The target was a CENP-V/GFA domain-containing protein from Gammaproteobacteria.

Target sequence: MGIISGACFCKAVQYELLTESQMQGLCYCTDCQVVGGSSHWTSYAVAPSDVRLLEGALTPYTYDPGSGREVTRHFCGTCGTQIMVQSDELGVASVNAMTFDDATKLTPQIAYFGGSAPRWCEVDPRLRAFGDAE

Starting minibinder: GVAERLAEAIRARDPKAVYQIQKEAIKAGENLIEVVREIARRHGLSLSEIKFHMQLALMVYFVHPPDPELDEAALKFLDQLNELVKEEKAKQ

Predicted structure:
């Protein structure tokens, strides 16, 4: 059953999530900054099989973020809205929670790569830090 | 043990701890698939839940690969984990 619905800006792509995320976070890596056009990406992590496309088609962009393994960013080919980034090999999809029909109830727990946040941006110190170099 | 430590880290939603415990276990030669079976059997977490959190914590390899020695072992483990979950679902 779909429990969360979302869409791109122009509504040509509509989707639902079949489950709540087991991990919500904010990703501050520079890829997420560029792709999201923000200091961070509001990550709602689910299994790829929990994302059900209801209308439209996503346009893929596949690349290597520097690990030697590929990830795929999925966006609306009409308006450019970034919907999710996915690794089939890891079995994880990170959905852009700001594309939810109702994004007001998010409870982020983790700050991924907070050390990469722009200096003009404050990372909430209550978030658990993960991913920064030690 | 390893299974108890991983189960506690998963319940705490602490991906840094999950990552570090996996890294230590791989370097120590632990059989991570047997660890997953023990977590599912003894610690009240489903295979899908265990898979999700262990995969998420390894995501760090794809942005900041922390240790090339771990790369092959982690990928082999992930392949085995996917097969285990698939087999268990097929019994339903």
């Amino acid at each position: 059953m779909g429990i969360i619905s979302g869409a791109c800006f122009c509504k040509a792509v509509q989707y639902e999530l079949l489950t709540e995320s087991q991990m919500q976070g904010l990703c501050y890596c520079t890829d997420c900054q560029v792709v999201g056009g923000s200091s961070h990406w509001t990550s709602y992590a689910v299994a790829p099989s929990d994302v059900r496309l209801l209308e439209g088609a996503l346009t893929p962009y596949t690349y290597d973020p520097g690990s030697g393994r590929e990830v795929t960013r999925h966006f609306c080919g009409t308006c450019g809205t970034q919907i999710m980034v996915q690794s089939d090999e890891l079995g994880v999809a990170s959905v852009n929670a700001m594309t939810f029909d109702d994004a007001t109830k998010l409870t982020p727990q983790i700050a991924y790569f907070g050390g990469s946040a722009p200096r003009w941006c404050e990372v909430d110190p209550r978030l658990r830090a993960f991913g920064d170099a030690e | 043990g390893v299974a108890e430590r991983l189960a506690e880290a998963i319940r705490a939603r602490d991906p840094k701890a999950v990552y570090q415990i996996q890294k230590e276990a791989i370097k120590a030669g632990e059989n991570l698939i047997e660890v997953v079976r023990e977590i599912a059997r003894r610690h009240g977490l489903s295979l899908s839940e265990i898979k999700f959190h262990m995969q998420l914590a390894l995501m760090v390899y794809f942005v900041h690969p922390p240790d090339p020695e771990l790369d092959e072992a982690a990928l082999k483990f992930l392949d085995q984990l996917n097969e285990l979950v698939k087999e268990e679902k097929a019994k339903q």

Every structure and outcome here was computed, and no binding was measured.

## Candidate 1

Q55G and F62Q, both in binder helix 4, gave a large predicted gain and became the incumbent. The starting design could not be placed reliably on the target, but this one could. G55 lay just against target L90 and V92, while Q62 hydrogen-bonded to target S67 through the backbone and touched target L90. Glycine may have let the helix approach more closely, though neither substitution was isolated.

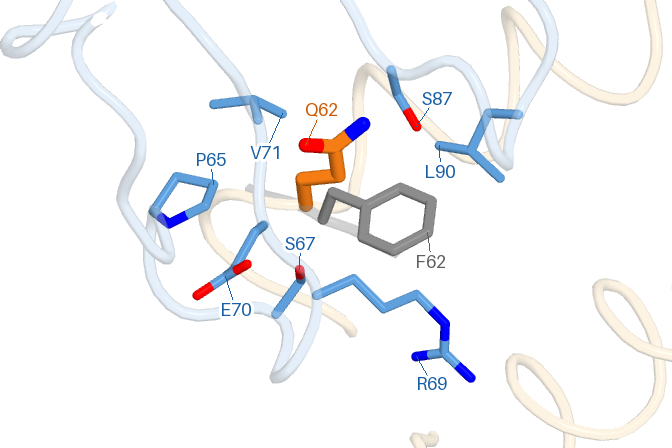
F62Q, with the old side chain in gray, the new one in orange, and target residues including S67, R69 and L90 in blue. Here and below, any dashes link polar atoms that lie close in one sampled model; the text follows the consensus of the predictions, so the two can differ.

## Candidate 2

With D14Q in a loop and Y61I in helix 4, the binder was predicted to bind more weakly. D14 had grazed target R128 and Y61 had rested on target F130, but neither replacement found a steady partner. The binder shifted, also losing contacts with target S67 and L90.

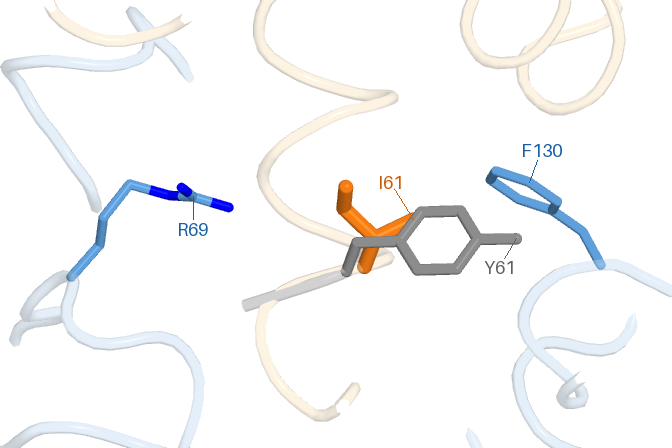
Y61I with target R69 and F130.

## Candidate 3

G55V in helix 4 and D71E in helix 5 produced a large predicted loss, leaving no reliable binding mode. D71 had only brushed target R69. The likelier cause was valine, whose branched side chain may not have fitted where glycine approached target L90 and V92.

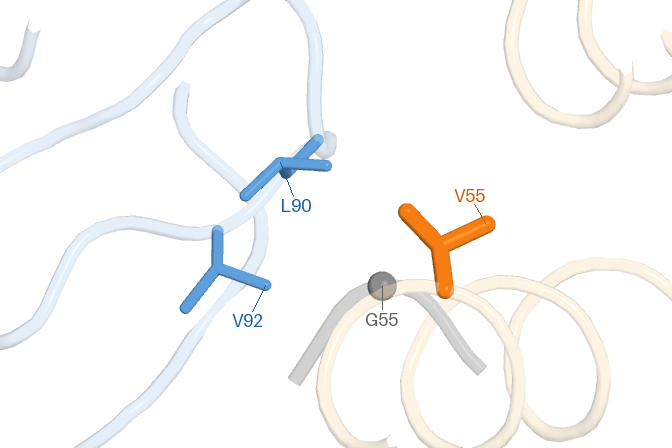
G55V laid onto the incumbent's pose, beside target L90 and V92.

## Candidate 4

The loop substitution R13T, paired with V60F in helix 4, was predicted to destabilize the complex. T13 hydrogen-bonded to target R128 but lacked arginine's bond to the backbone of target Q22. V60 had nestled against target Y112, F113 and F130, whereas F60 missed target F113, suggesting that a larger group fitted this aromatic patch less well.

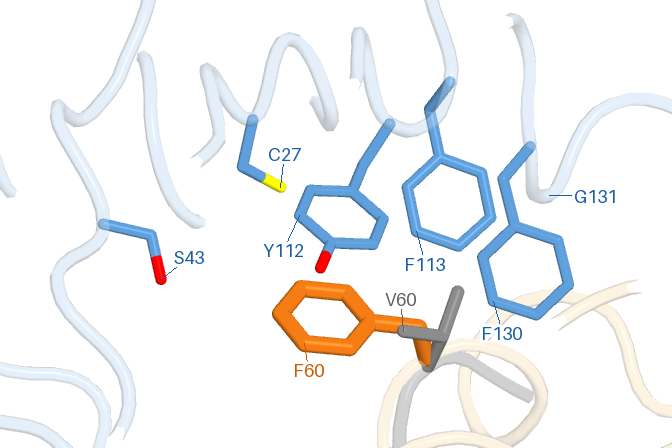
V60F among target Y112, F113 and F130.

## Candidate 5

A predicted loss followed A12E in helix 1 and G55M in helix 4. Binder position 12 kept its backbone hydrogen bond to target R128. M55 leaned on target L90 and some new contacts formed, but binder F52 left target V92 and binder Q62 lost its backbone pairing with target S67. The flexible methionine seemed to fit only at its neighbours' expense.

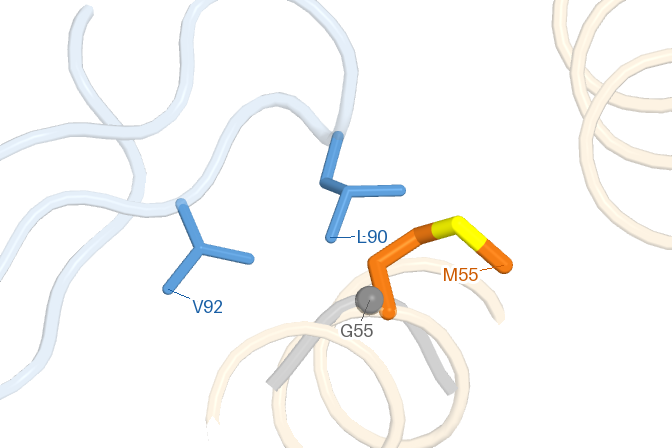
G55M beside target L90 and V92.

## Candidate 6

This candidate carried H53Y and V60A in helix 4 and was predicted to bind more weakly. Y53 still touched target Q22, but without histidine's hydrogen bond, and the shorter A60 no longer reached target F113. Gains elsewhere, including a salt bridge from binder D71 to target R69, apparently did not compensate.

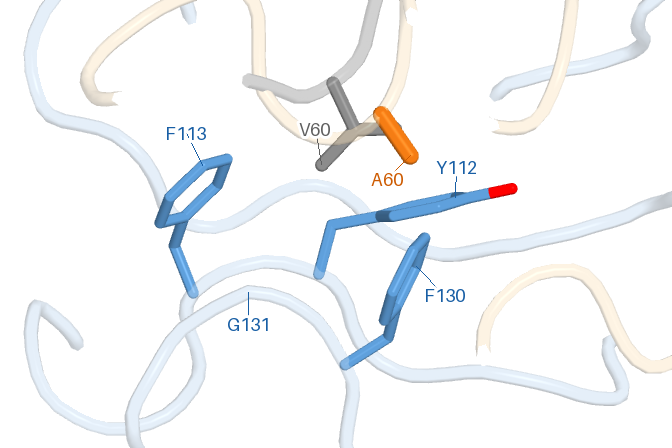
V60A with target Y112, F113 and F130.

## Candidate 7

Combining D14Q in the loop with F52H in helix 4 brought a predicted loss. F52 had sat against target Q22, A45, V46 and V92, a largely nonpolar surface probably less suited to histidine. Neither new residue held a steady contact, and the binder adopted a different pose.

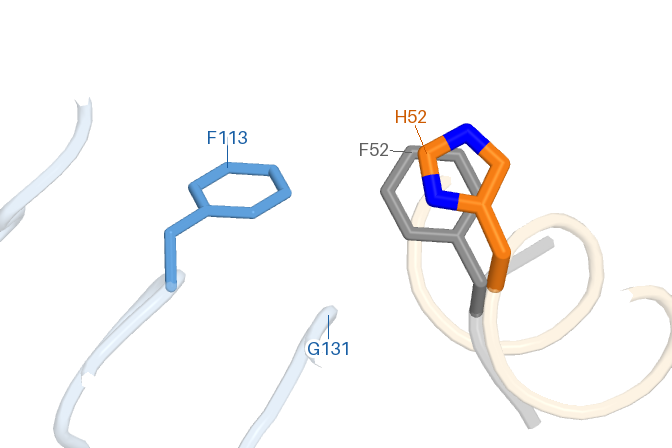
F52H with the old binder laid onto the new pose, near target F113 and G131.

## Candidate 8

Y61F and Q62F in helix 4 left predicted binding essentially unchanged, so the incumbent stayed. F61 still met target F130, suggesting that the tyrosine hydroxyl was dispensable. F62 spread over target P65, S67, R69, V71 and L90 and retained backbone pairing with target S67, which needs no polar side chain. Since restoring the original F62 was tolerated, Q55G probably explained the first gain.

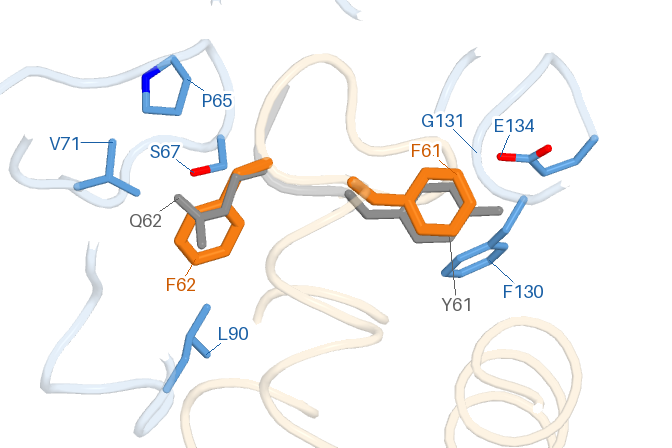
Q62F and Y61F with target residues including S67, L90 and F130.

## Candidate 9

F52L in helix 4 and P65Q in the following loop were predicted to destabilize the complex severely. No dependable pose remained. Leucine may have covered less of the surface around target A45 and V92, while removing proline may have loosened the binder loop that met target G66 and S67.

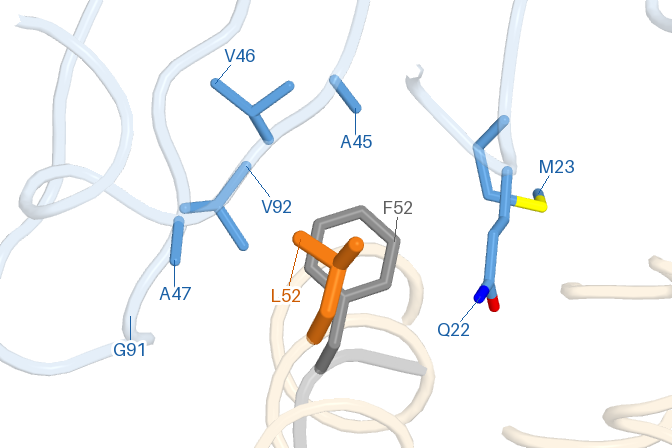
F52L near target Q22, A45, V46 and V92.

## Candidate 10

With K16I in helix 2 and Q62F in helix 4, the binder was predicted to bind more tightly, and both substitutions entered the incumbent. K16 had contacted only target F130, whereas I16 also reached target I110 and R128. F62 lay against target R69 and L90, giving up the hydrogen bonds to target S67. Binder R13 lost several contacts, while binder V63 gained target F113.

Because Q62F had been neutral alongside Y61F, better nonpolar packing by isoleucine was the more plausible explanation, though it was not tested alone.

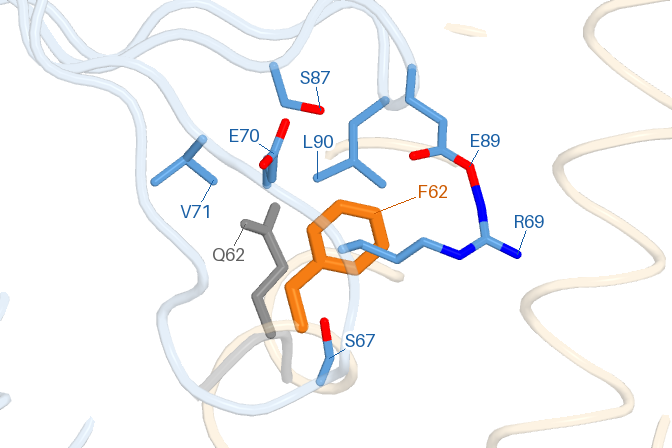
Q62F with target S67, R69, E89 and L90.

## Candidate 11

F52D and F62L in helix 4 caused a large predicted loss against the new incumbent. The binder no longer had a well-defined position. Aspartate would put a charge against target A45, V46, A47 and V92, where shedding water is probably costly, and leucine removed the ring that had met target R69 and L90.

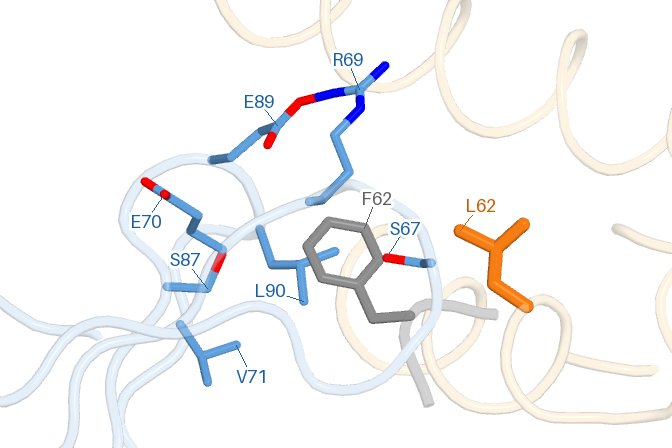
F62L laid onto the incumbent's pose, near target R69 and L90.

## Candidate 12

A binder carrying D14N in the loop and K51F in helix 4 was predicted to bind far more weakly, with no trustworthy pose. Neutral asparagine could not preserve the salt bridge from D14 to target R128. K51 had only skimmed target D88 through G91, but its positive charge may have complemented that acidic loop.

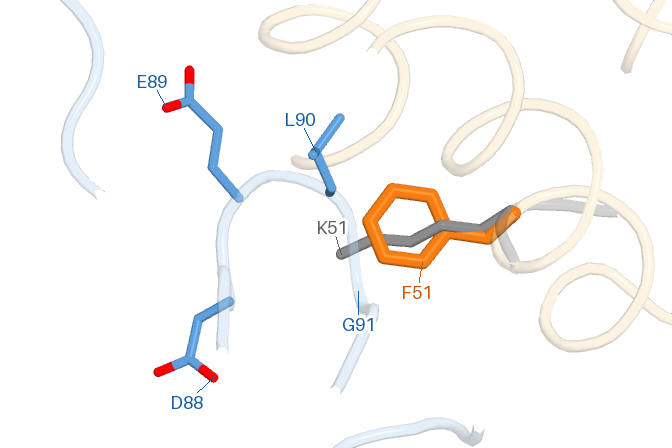
K51F laid onto the incumbent's pose, beside target D88, E89, L90 and G91.

## Candidate 13

Pairing K51F with G55E in helix 4 gave a large predicted loss, and the binder's placement became uncertain. Together they removed a positive charge and added a negative one near target D88 and E89. Glutamate may also have crowded target L90 and V92.

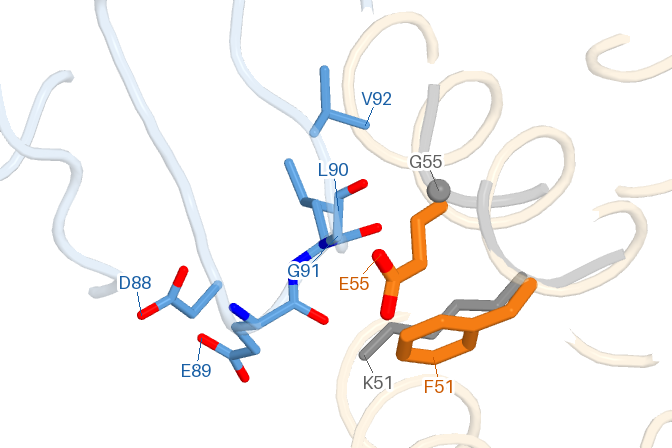
K51F and G55E laid onto the incumbent's pose, with target D88 through V92.

## Candidate 14

Y19V in helix 2 and K51T in helix 4 were predicted to destabilize the complex greatly. No convincing arrangement emerged. Valine was perhaps too short to replace the Y19 ring against target F130, and threonine lacked lysine's charge and reach toward the target's acidic loop.

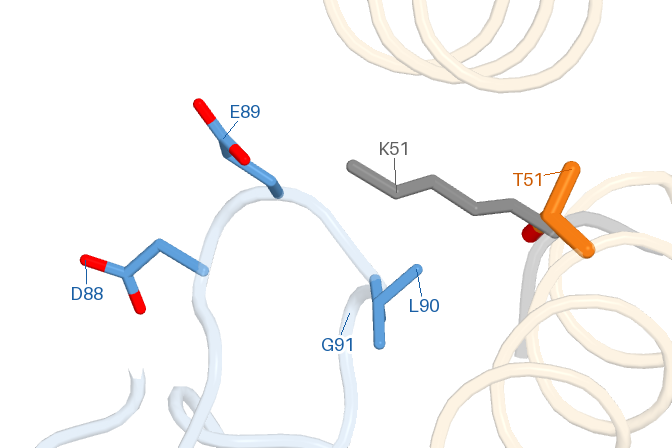
K51T near target D88, E89, L90 and G91.

## Candidate 15

The result of R13Y in the loop and Y19I in helix 2 was a large predicted loss, with no settled binding mode. R13 had hydrogen-bonded to target Q22, and Y19 had rested on target F130. Losing the ring at binder position 19 was again a suspect, although a bulky tyrosine in the loop could also have interfered.

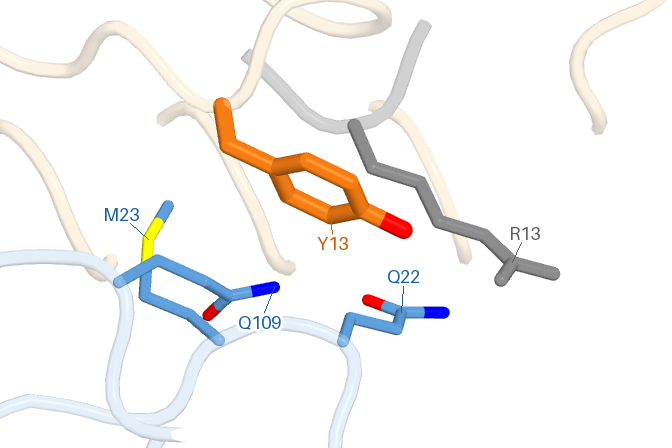
R13Y with target Q22, M23 and Q109.

## Candidate 16

H53L in helix 4 and L75D in helix 5 yielded a binder predicted to bind more weakly. D75 added a salt bridge and a backbone hydrogen bond to target R69, while L53 kept only a faint contact with target Q22. The new charge pair may have been outweighed by that poorer fit or by aspartate's low helix propensity.

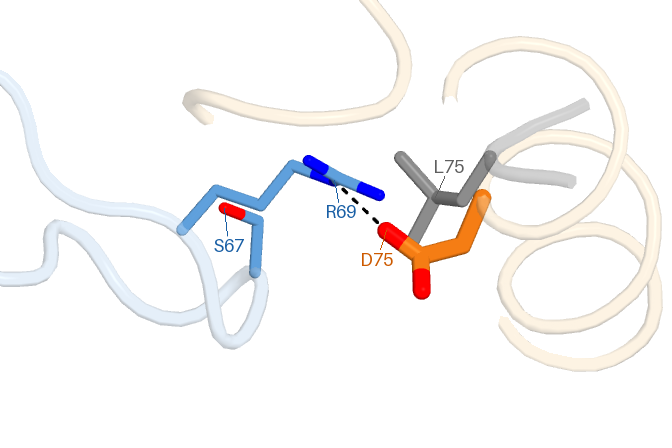
L75D beside target S67 and R69.

## Candidate 17

R13A in the loop and Y61L in helix 4 produced a large predicted gain, and both were carried into the incumbent. A13 still touched target Q22 but lost the hydrogen bond, L61 grazed target S67 just as tyrosine had, and binder L78 let go of target L90. These contacts did not explain the improvement.

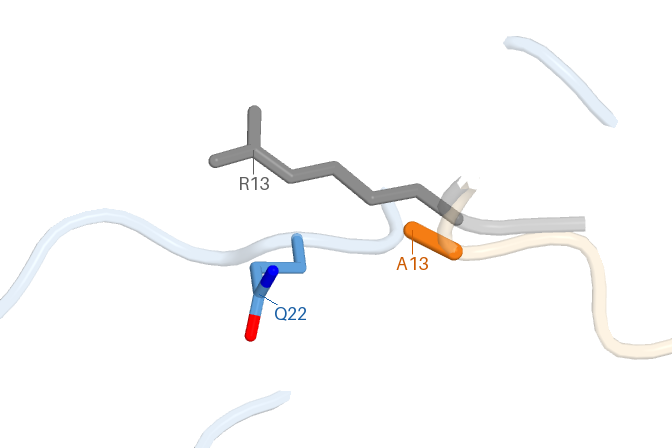
R13A beside target Q22.

## Candidate 18

With H53R in helix 4 and N82F in helix 5, the binder was predicted to bind much more weakly. R53 preserved the hydrogen bond to target Q22, but F82 could not replace asparagine's bond to the backbone of target E89. Binder K51 also lost its bond to that backbone, and binder F62 lost the backbone pairing with target S67 that it had in the incumbent. Disruption of these polar contacts probably outweighed the extra packing by binder M59 and F62.

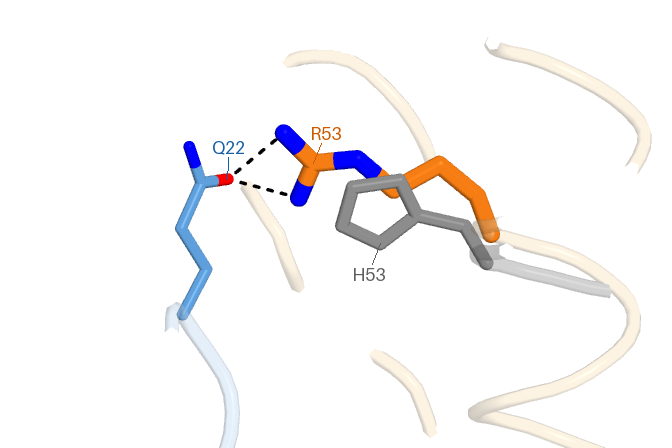
H53R beside target Q22.

## The resulting design

Candidate 17 was the best overall and was predicted to bind far more tightly than the start. It carried R13A, K16I, Q55G and Y61L, with position 62 back at its original phenylalanine.

Final sequence: GVAERLAEAIRAADPIAVYQIQKEAIKAGENLIEVVREIARRHGLSLSEIKFHMGLALMVLFVHPPDPELDEAALKFLDQLNELVKEEKAKQ

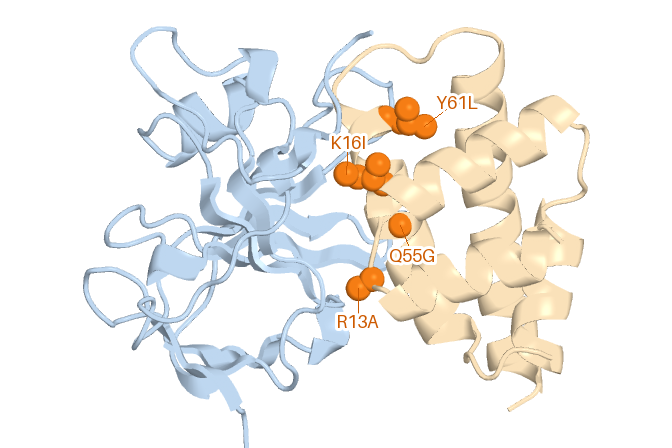
The whole final complex, with the target in pale blue, the binder in pale orange and the side chains that differ from the start as orange spheres.

The predictions favored a largely nonpolar face on binder helix 4. It placed an aromatic F52 on target A45, V46, A47 and V92, L56 on target M23 and V92, and M59 and F62 on target L90. A medium-sized V60 met target Y112, F113 and F130, and glycine at binder position 55 appeared to allow a close approach. In helix 2, hydrophobic I16 and aromatic Y19 covered target F130.

Around that core, the models favored polar partners: binder D14 with target R128, binder H53 with target Q22, and binder K51 and N82 with the backbone of target E89. Alanine at binder position 13 and leucine at 61 were favored as a pair.

The substitutions came in pairs, so individual preferences remain inferences. Still, the predictions argued against adding a side chain at binder position 55, replacing F52 or Y19, resizing V60, or removing the charges of D14 and K51 or the amide of N82.